The target is Gar1, a protein of the H/ACA RNA-protein complex, from the Asgard group.

Target sequence: MNLRRLGKVLHVSKTGSIILRTQKIPGIGTSVVDKSLDRIGTVSDVFGPVTHPYVAVSPANNVDTDRLVNRVLYLYEG

Starting nanobody, numbered sequentially along its chain: QVQLVESGGGLVQPGRSLRLSCAASGYTISKKVLAWYRQAPGKQRELVASIITEDETNYADSVKGRFTISRDNGKNTVYLQMNSLKPEDTAVYYCNVDVKRYWGQGTQVTVSS

In silico complex, binder last:
């Protein structure tokens, strides 16, 4: 499938990035959507333990990031 | 040329069923995100049902339990089974493939007494 589950949003960082934990490291620059297939942003950073990495997503314009906490996001891998 | 052709719409009484079909040509739907949207007069187009991963489907709350999205990769076709139809389901239904990339022309569904 060209859509893959990224993970559930844990929180929004002080710089406004959406933070998730995932089991599989995504590519930097990969597009991110919600379950309604609406654009959320792009993967900007991957950090933390290799077995359970954290992922930072840079939100697109006009995305209300606070409403995303506890929502599942998906990678669109074209 | 990619084409998506919806069929199976029509006028039905409340409580009846319809099955919509969307036949794709020029693009293979296997391993792609598949969706049905609808648009009622004066309203914005809304997501009704989607196949988002190999094991995951999503439904609007208003249709959950009544509508079922499915695919037949051998026929390159996506379906929407619509049971227990209500007047509020009246809309033009659009097939969508690959996260808003390709759209059909729409098929009218009218549910009226």
């Amino acid at each position: 499938m060209n859509l893959r589950r990224l993970g559930k949003v844990l929180h929004v960082s002080k710089t406004g990035s959406i933070i998730l934990r995932t089991q599989k490291i995504p590519g930097i620059g990969t597009s991110v959507v919600d379950k309604s297939l609406d654009r959320i942003g792009t993967v900007s950073d991957v950090f933390g333990p290799v077995t359970h990495p954290y992922v930072a997503v840079s939100p697109a314009n006009n995305v209300d990031t606070d409403r995303l906490v506890n929502r599942v996001l998906y990678l669109y891998e074209g | 040329q990619v084409q998506l052709v919806e069929s199976g719409g029509g006028l039905v009484q409340p409580g009846r069923s319809l099955r919509l079909s969307c036949a794709a040509s020029g693009y293979t739907i296997s391993k792609k995100v598949l969706a049905w949207y609808r648009q009622a007069p004066g309203k914005q187009r809304e997501l009704v049902a989607s196949i988002i991963t190999e094991d995951e489907t999503n439904y609007a709350d208003s249709v959950k339990g009544r509508f079922t999205i499915s695919r037949d990769n051998g026929k390159n076709t996506v379906y929407l089974q619509m049971n227990s139809l209500k007047p509020e389901d009246t809309a033009v239904y659009y097939c969508n493939v690959d996260v808003k990339r390709y759209w059909g022309q729409g098929t009218q569904v009218t549910v009226s007494s």

The structures here are computed, and every effect on binding is a prediction drawn from them rather than a measurement.

## Step 1: CDR2

Does the pair of nanobody mutations T53->A and N58->S impair binding to the target? Yes, predicted binding is impaired, so the starting design stays.

T53 rests against target Y74, whereas alanine only grazes target M1. N58 lies along target K35 and hydrogen-bonds to its backbone, which the shorter serine fails to do. Binder E54 and E56 also lose their packing against target M1 and Y74. The loop seems to loosen, though neither mutation can be blamed alone.

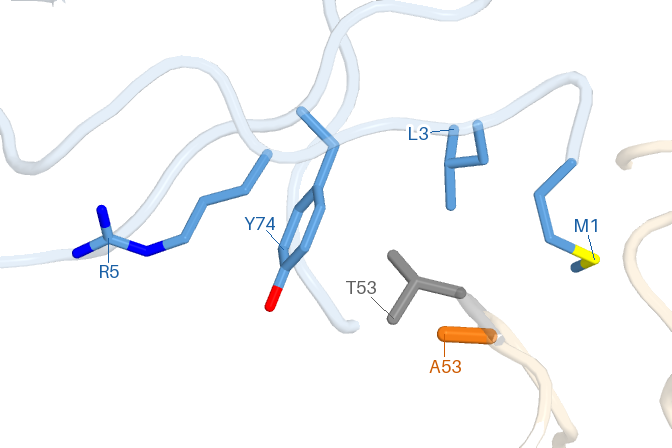
T53->A near target M1, L3, R5 and Y74, with the old side chain gray, the new one orange and target residues blue. Each close-up shows one of several predicted models, with close polar atoms joined by dashes; a bond that most other predictions lack is treated as absent in the text.

## Step 2: CDR2 and CDR3

Would the variant with I52->N and D98->I bind less well than the starting design? Yes, it is predicted to bind far less well, and is dropped.

I52 sits against target L3 and Y74, while D98 hydrogen-bonds to target N2 and Y76. The variant cannot be placed reliably, so its contacts are unknown. Plausibly both swaps mismatch their surroundings: an amide meets a greasy patch, and a hydrocarbon side chain replaces a hydrogen-bonding one.

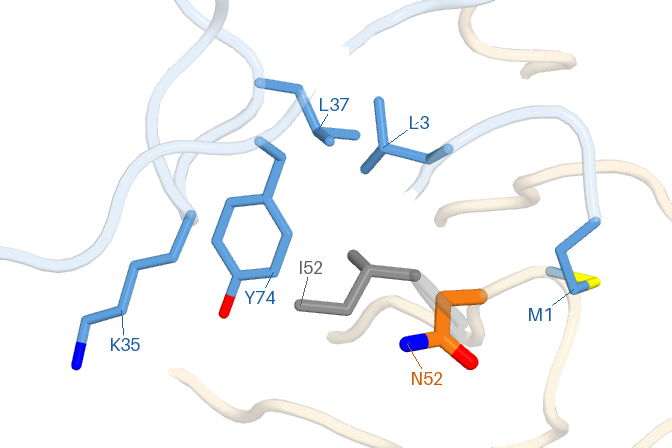
I52->N, overlaid on the earlier pose, near target L3, K35, L37 and Y74.

## Step 3: CDR1 and CDR3

Where does the combination V33->P, A35->H and V99->Y belong: stronger binder, weaker binder or no change? A much weaker binder, by prediction, and it is set aside.

In CDR1, V33 touches target L3 and L37 and makes a backbone hydrogen bond to target N2, while A35 brushes L37. In CDR3, V99 leans on target Y76. No dependable binding mode emerges. Proline lacks a backbone NH, and the two aromatic rings may crowd spaces that held small residues.

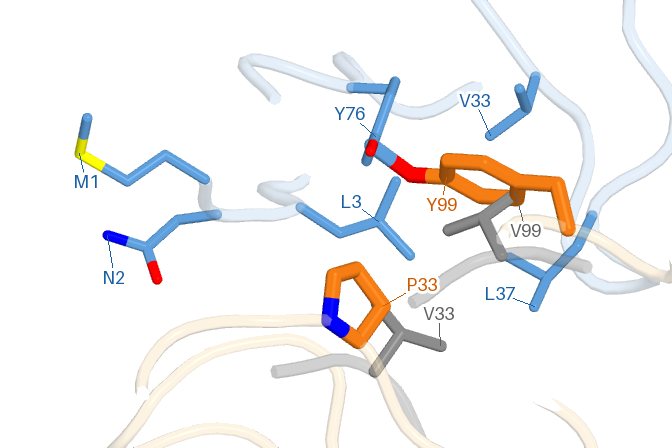
V99->Y and V33->P near target N2, L3, V33, L37 and Y76.

## Step 4: All three loops

Do K31->R, N58->Q and D98->N together impair binding? Yes, severely in the prediction, so none is kept.

K31 in CDR1 pairs backbone to backbone with target N2, N58 bonds to the backbone of target K35, and D98 bonds to target N2 and Y76. The variant's position is uncertain. These swaps look mild, but hydrogen bonds can be sensitive to extra length or a lost charge.

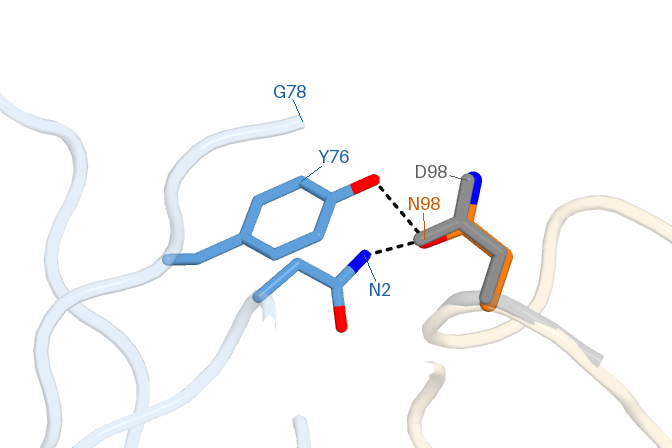
D98->N near target N2, Y76 and G78.

## Step 5: CDR2

Would the variant with I51->T, I52->L and T53->V bind less well than the starting design? No, it is predicted to bind better, and becomes the best design so far.

L52 keeps isoleucine's contacts with target L3 and Y74 and adds K35. V53, with a methyl in place of threonine's hydroxyl, reaches target L3 and R4 as well as Y74. Position 51 goes from grazing target M1 to no consistent contact. Binder D98 gains a backbone hydrogen bond to target Y76, while E54 and E56 lose their packing against target M1 and Y74. Broader nonpolar contact is a likely explanation, though the three mutations share the credit.

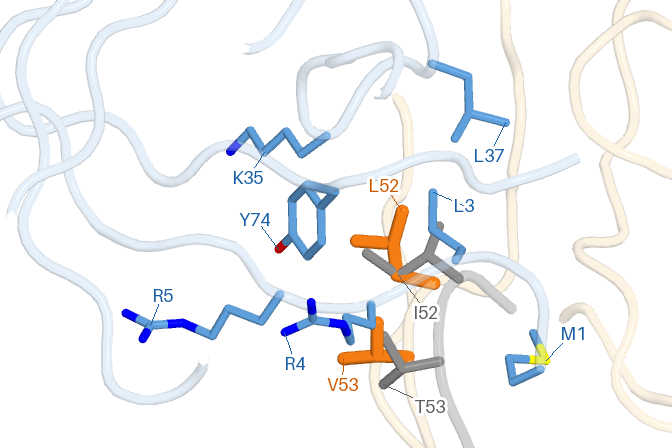
I52->L and T53->V near target L3, R4, K35 and Y74.

## Step 6: CDR1 and CDR2

Is the variant with K31->M and E56->Q a stronger binder, a weaker binder or unchanged? It is predicted to be much weaker, and is discarded.

In the best design so far, K31 only skims target M1 and N2, and E56 hydrogen-bonds to target Y74. Both mutations remove a charge, and the modelled complex becomes unreliable. Glutamine may be a poorer acceptor for the tyrosine hydroxyl, but its effect is not isolated.

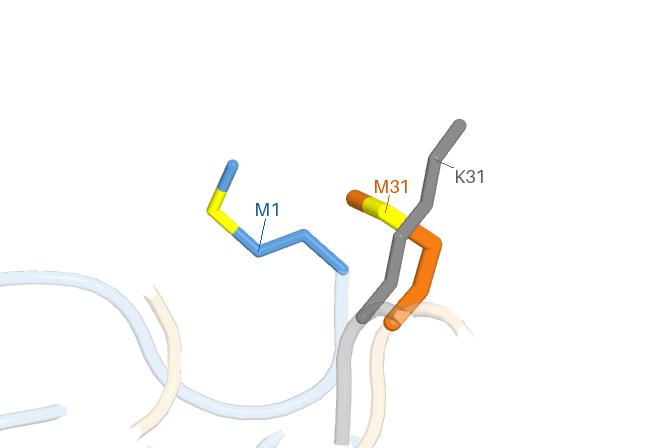
K31->M beside target M1.

## Step 7: All three loops

Does the combination K32->M, V53->Y and V99->I impair binding? Yes, predicted binding falls sharply, and the step 5 design stays.

K32 in CDR1 lightly touches target M1 and N2, V53 fits against target L3, R4 and Y74, and V99 meets target Y76. The variant has no trustworthy placement. Tyrosine at 53 adds the most bulk and may not fit, although any of the three could contribute.

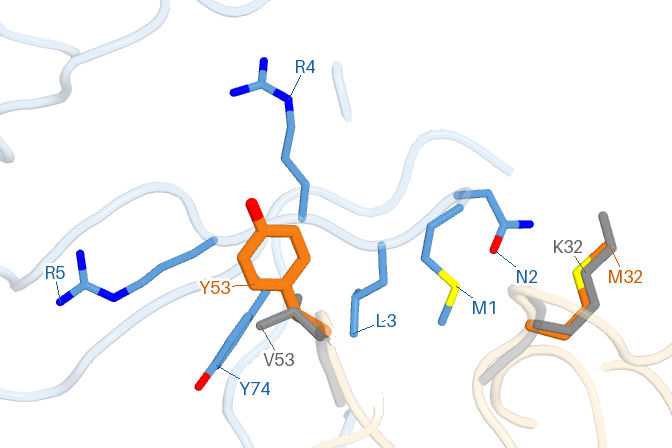
V53->Y and K32->M, overlaid on the earlier pose, near target M1, N2, L3, R4 and Y74.

## Step 8: CDR2 and CDR3

Would the variant with S50->N, N58->Q and D98->E bind less well than the best design so far? Yes, far less well by prediction, so it is dropped.

S50 in CDR2 brushes target K35 and L37, N58 bonds to the K35 backbone, and D98 to target N2 and Y76. All three side chains grow, and no clear binding mode remains. Glutamate preserves the charge at 98, so reach may matter at these polar sites.

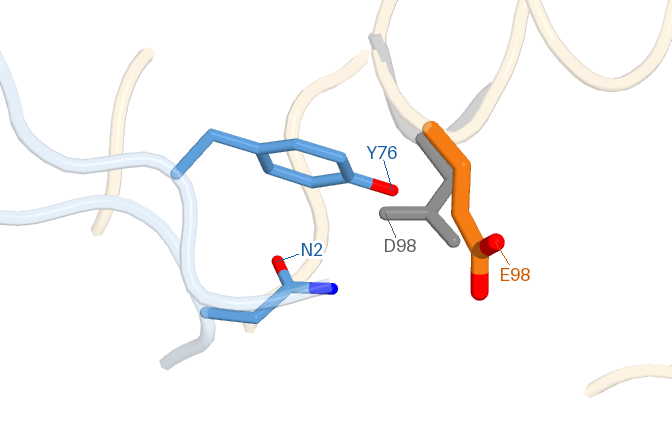
D98->E, overlaid on the earlier pose, near target N2 and Y76.

## Step 9: CDR2 and CDR3

Which bin fits T51->I with K100->R: stronger, weaker or no change? Much weaker predicted binding, and neither mutation is kept.

T51 has no consistent target contact, while K100 in CDR3 forms a salt bridge with target D38. The variant cannot be positioned with confidence. Since the starting design accommodates I51, suspicion leans toward arginine's larger charged group, but the contacts do not settle it.

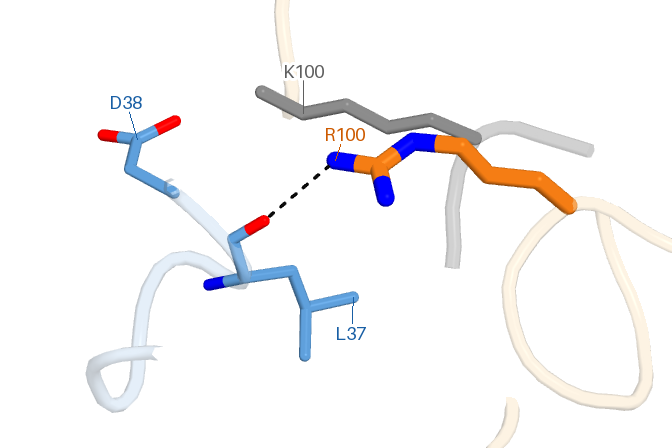
K100->R near target L37 and D38.

## Step 10: CDR2 and CDR3

Do S50->V and V99->L impair binding? Yes, the predicted loss is large, and both are discarded.

S50 sits at the edge of target K35 and L37, and V99 rests on target Y76. More hydrocarbon might seem suited to these neighbors, yet the variant finds no reliable fit. Shape may be the obstacle, as valine adds a branch at 50 and leucine moves the branch outward at 99.

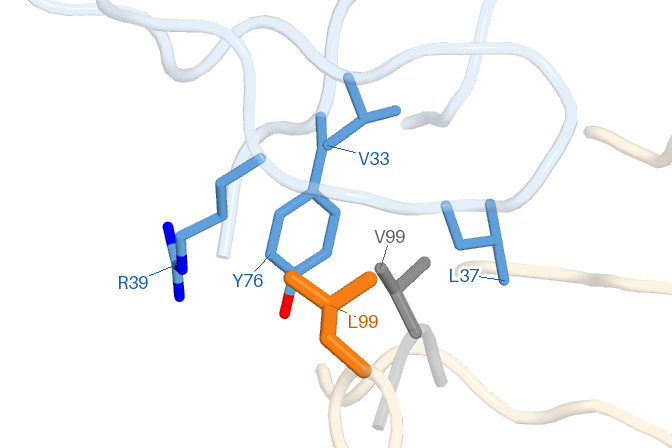
V99->L near target V33, L37, R39 and Y76.

## Step 11: CDR1 and CDR2

Would the variant with K32->R, L52->I and N58->D bind less well than the best design so far? Yes, it is expected to bind far less well, and is not kept.

R32 grazes target M1 and N2, as lysine does, plus G78. I52 touches the same target L3, K35 and Y74 as leucine. D58 gains a salt bridge with target K35 but loses the hydrogen bond to its backbone. Aspartate lacks asparagine's donor group, which may matter, though the contacts do not fully explain so large a drop.

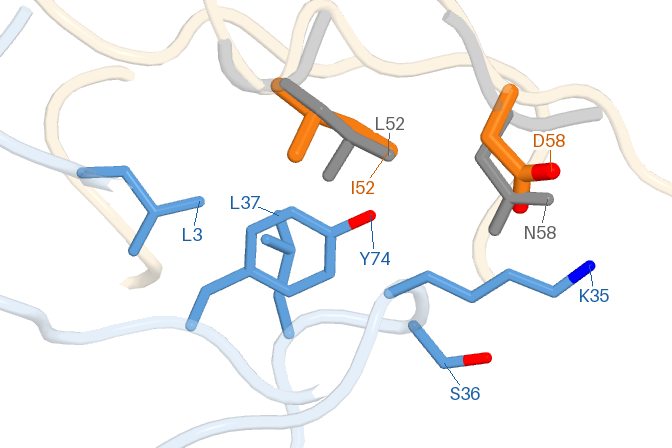
L52->I and N58->D near target L3, K35, L37 and Y74.

## Step 12: CDR1 and CDR3

Do V33->I and R101->D give a stronger binder, a weaker binder or no change? A much weaker one in the prediction, so the step 5 design stays.

Binder V33 nestles against target L3 and L37, and R101 in CDR3 just reaches target Y76. The new complex is too uncertain to read. Isoleucine could overfill its site, or the charge reversal could be unfavorable on the loop that faces target D38.

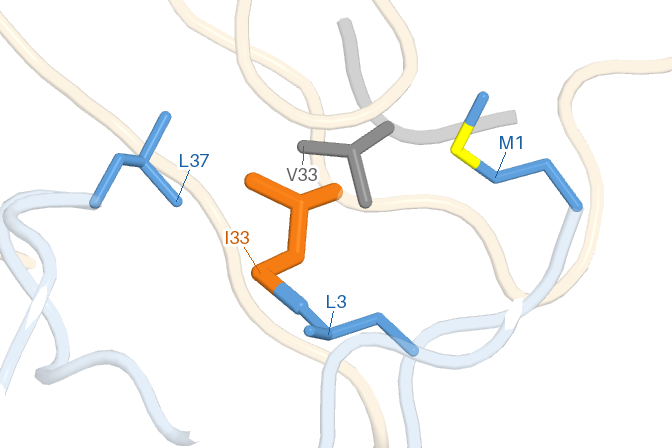
V33->I near target M1, L3 and L37.

## Step 13: CDR2 and CDR3

Does the pair V53->A and V99->I impair binding? No, it improves predicted binding, and this variant becomes the best design so far.

A53 gives up target L3 but retains R4 and Y74. Where V99 meets only target Y76, I99 also reaches target V33 and L37, apparently filling a hydrophobic hollow. Binder S50 now settles against target L37, although D98 loses its backbone bond to target Y76.

Neither mutation is isolated here. Both residues also appear in variants that fare worse, A53 in step 1 and I99 in step 7, which suggests that the accompanying mutations matter.

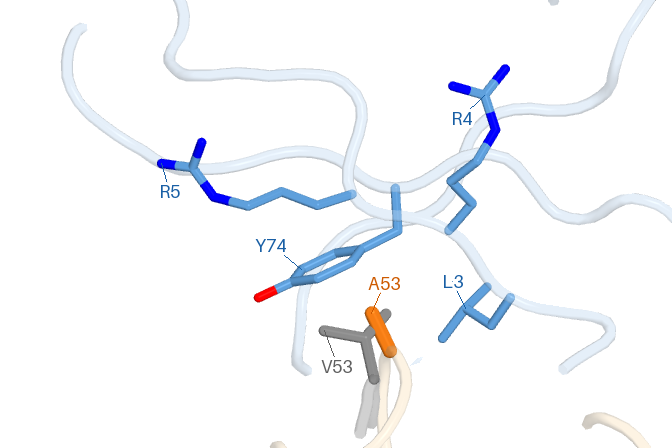
V53->A near target L3, R4, R5 and Y74.

## Step 14: CDR2

Would the variant with T51->S and E56->D bind less well than the best design so far? Yes, much less well by prediction, and it is dropped.

T51 now skims target M1 and L37, while E56 both lies against target Y74 and hydrogen-bonds to it. Each side chain loses a carbon, and the placement becomes doubtful. Aspartate may be too short to reach the tyrosine.

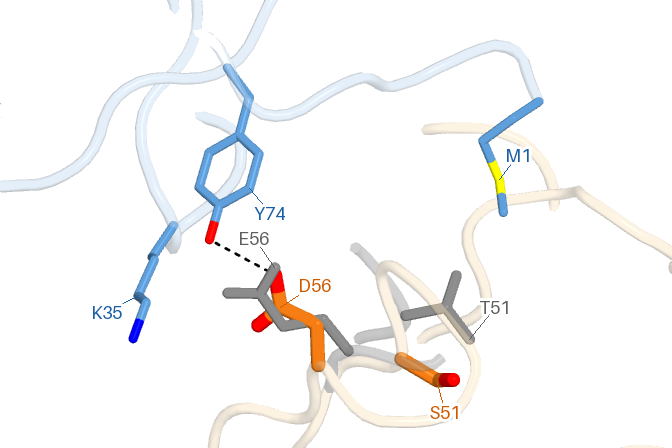
E56->D and T51->S near target M1, K35 and Y74.

## Step 15: CDR1 and CDR3

How should V33->T with I99->A be sorted: stronger, weaker or no change? Weaker predicted binding, so the step 13 design stays.

T33 keeps the backbone bond to target N2 and the contact with L37, and adds another hydrogen bond to N2, but loses L3. A99 holds on to target Y76 while losing target V33 and L37. Binder K100 picks up contact with target L37. The added contacts apparently fail to repay the lost hydrophobic packing.

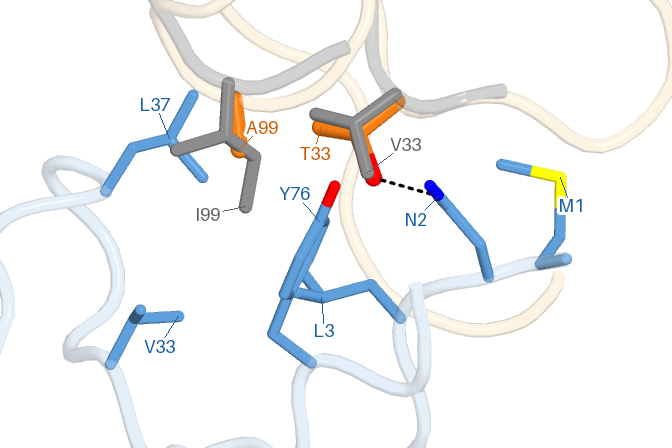
V33->T and I99->A near target N2, L3, V33, L37 and Y76.

## Step 16: CDR2

Do S50->T and A53->S impair binding? Yes, heavily in the prediction, and neither is carried forward.

T50 touches target L37 just as serine does. S53 only grazes target L3, R5 and Y74, where alanine sits firmly against R4 and Y74. Binder I99 gains target L3, but D98 loses its hydrogen bond to target N2. A hydroxyl at 53 may suit this spot poorly, though the starting threonine shows that one can be accommodated.

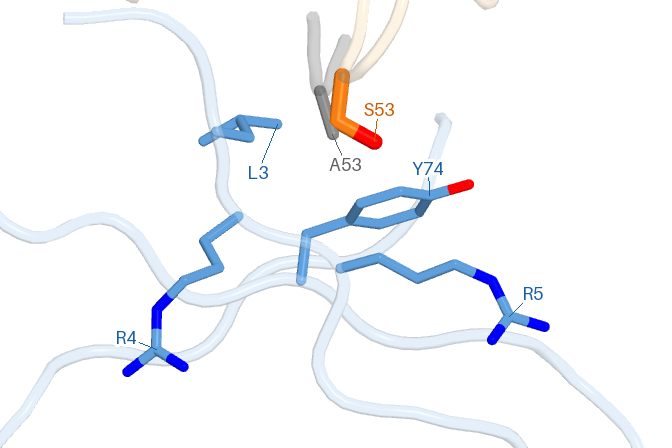
A53->S near target L3, R4, R5 and Y74.

## Step 17: CDR1 and CDR3

Would the variant with K31->L, K32->Y and I99->W bind less well than the best design so far? Yes, it is predicted to bind far less well, and is set aside.

K31 pairs with the backbone of target N2, K32 brushes target M1 and N2, and I99 fills the space among target V33, L37 and Y76. No credible complex is obtained. Tryptophan is probably too large for that space, and CDR1 also loses two positive charges.

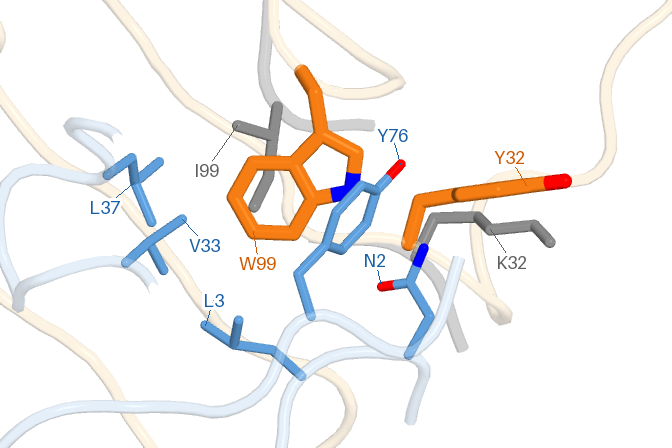
I99->W and K32->Y, overlaid on the earlier pose, near target N2, L3, V33, L37 and Y76.

## Step 18: CDR1 and CDR2

Is the variant with K31->I, V33->Q and N58->D stronger, weaker or unchanged? Far weaker in predicted binding, so it is discarded.

The backbones of binder K31 and V33 bond to target N2, and N58 bonds to the backbone of target K35. The variant's own contacts cannot be determined. Glutamine would bring a long polar group to valine's site against target L3 and L37, while aspartate may again forfeit the K35 backbone bond.

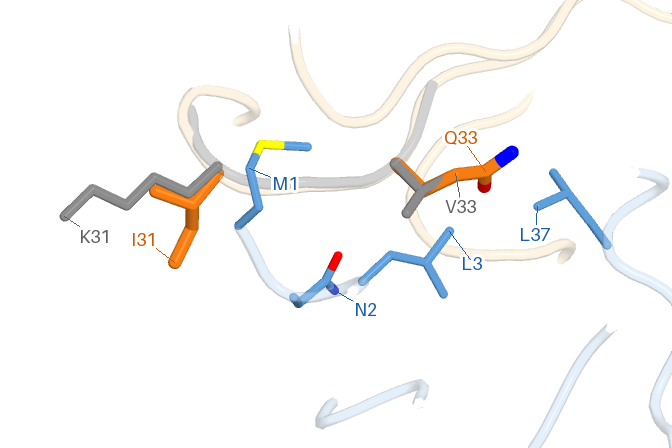
V33->Q and K31->I, overlaid on the earlier pose, near target M1, N2, L3 and L37.

## Step 19: CDR2 and CDR3

Does the combination S50->R, A53->N and I99->M impair binding? Yes, predicted binding drops steeply, and the mutations are not kept.

S50 lies against target L37, A53 against target R4 and Y74, and I99 against target V33, L37 and Y76. The variant's placement is again unreliable. Arginine and asparagine may crowd sites that suit small residues, and flexible methionine may not reproduce isoleucine's fit.

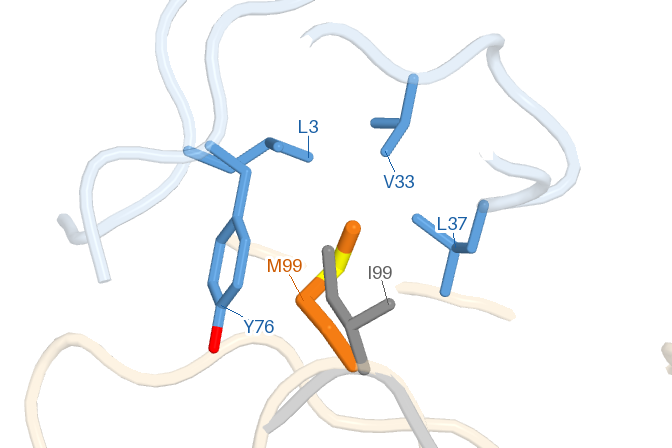
I99->M, overlaid on the earlier pose, near target L3, V33, L37 and Y76.

## What the target wants

The best design overall comes from step 13. It carries I51->T, I52->L, T53->A and V99->I, has a confidently modelled interface, and is predicted to bind better than the start.

Final sequence: QVQLVESGGGLVQPGRSLRLSCAASGYTISKKVLAWYRQAPGKQRELVASTLAEDETNYADSVKGRFTISRDNGKNTVYLQMNSLKPEDTAVYYCNVDIKRYWGQGTQVTVSS

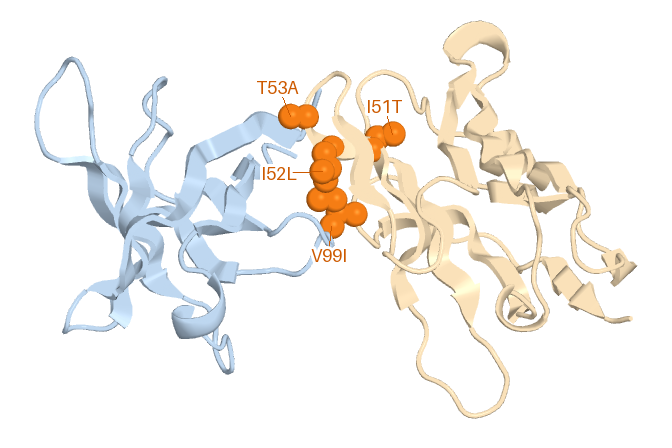
The whole final complex, with the target pale blue, the binder pale orange and side chains that differ from the start as orange spheres.

The predictions favor modestly sized nonpolar side chains over target L3, V33, L37, Y74 and Y76. On the binder, that means valine at 33, leucine at 52, alanine or valine at 53 and isoleucine at 99. A small serine at 50 fits against target L37, and framework L47 rests on target S36.

Around this core, they favor keeping the original polar contacts: the binder's backbone at 31 and 33 with target N2, E56 with target Y74, N58 with the target K35 backbone, D98 with target N2 and Y76, and K100 with target D38.

They disfavor aromatic bulk at 53 or 99, larger residues at 33 or 50, trading hydrophobic packing for a hydrogen bond, and even similar-looking replacements at the polar positions. Because every step combines mutations, these preferences are inferred from groups of changes and remain less certain for any single position.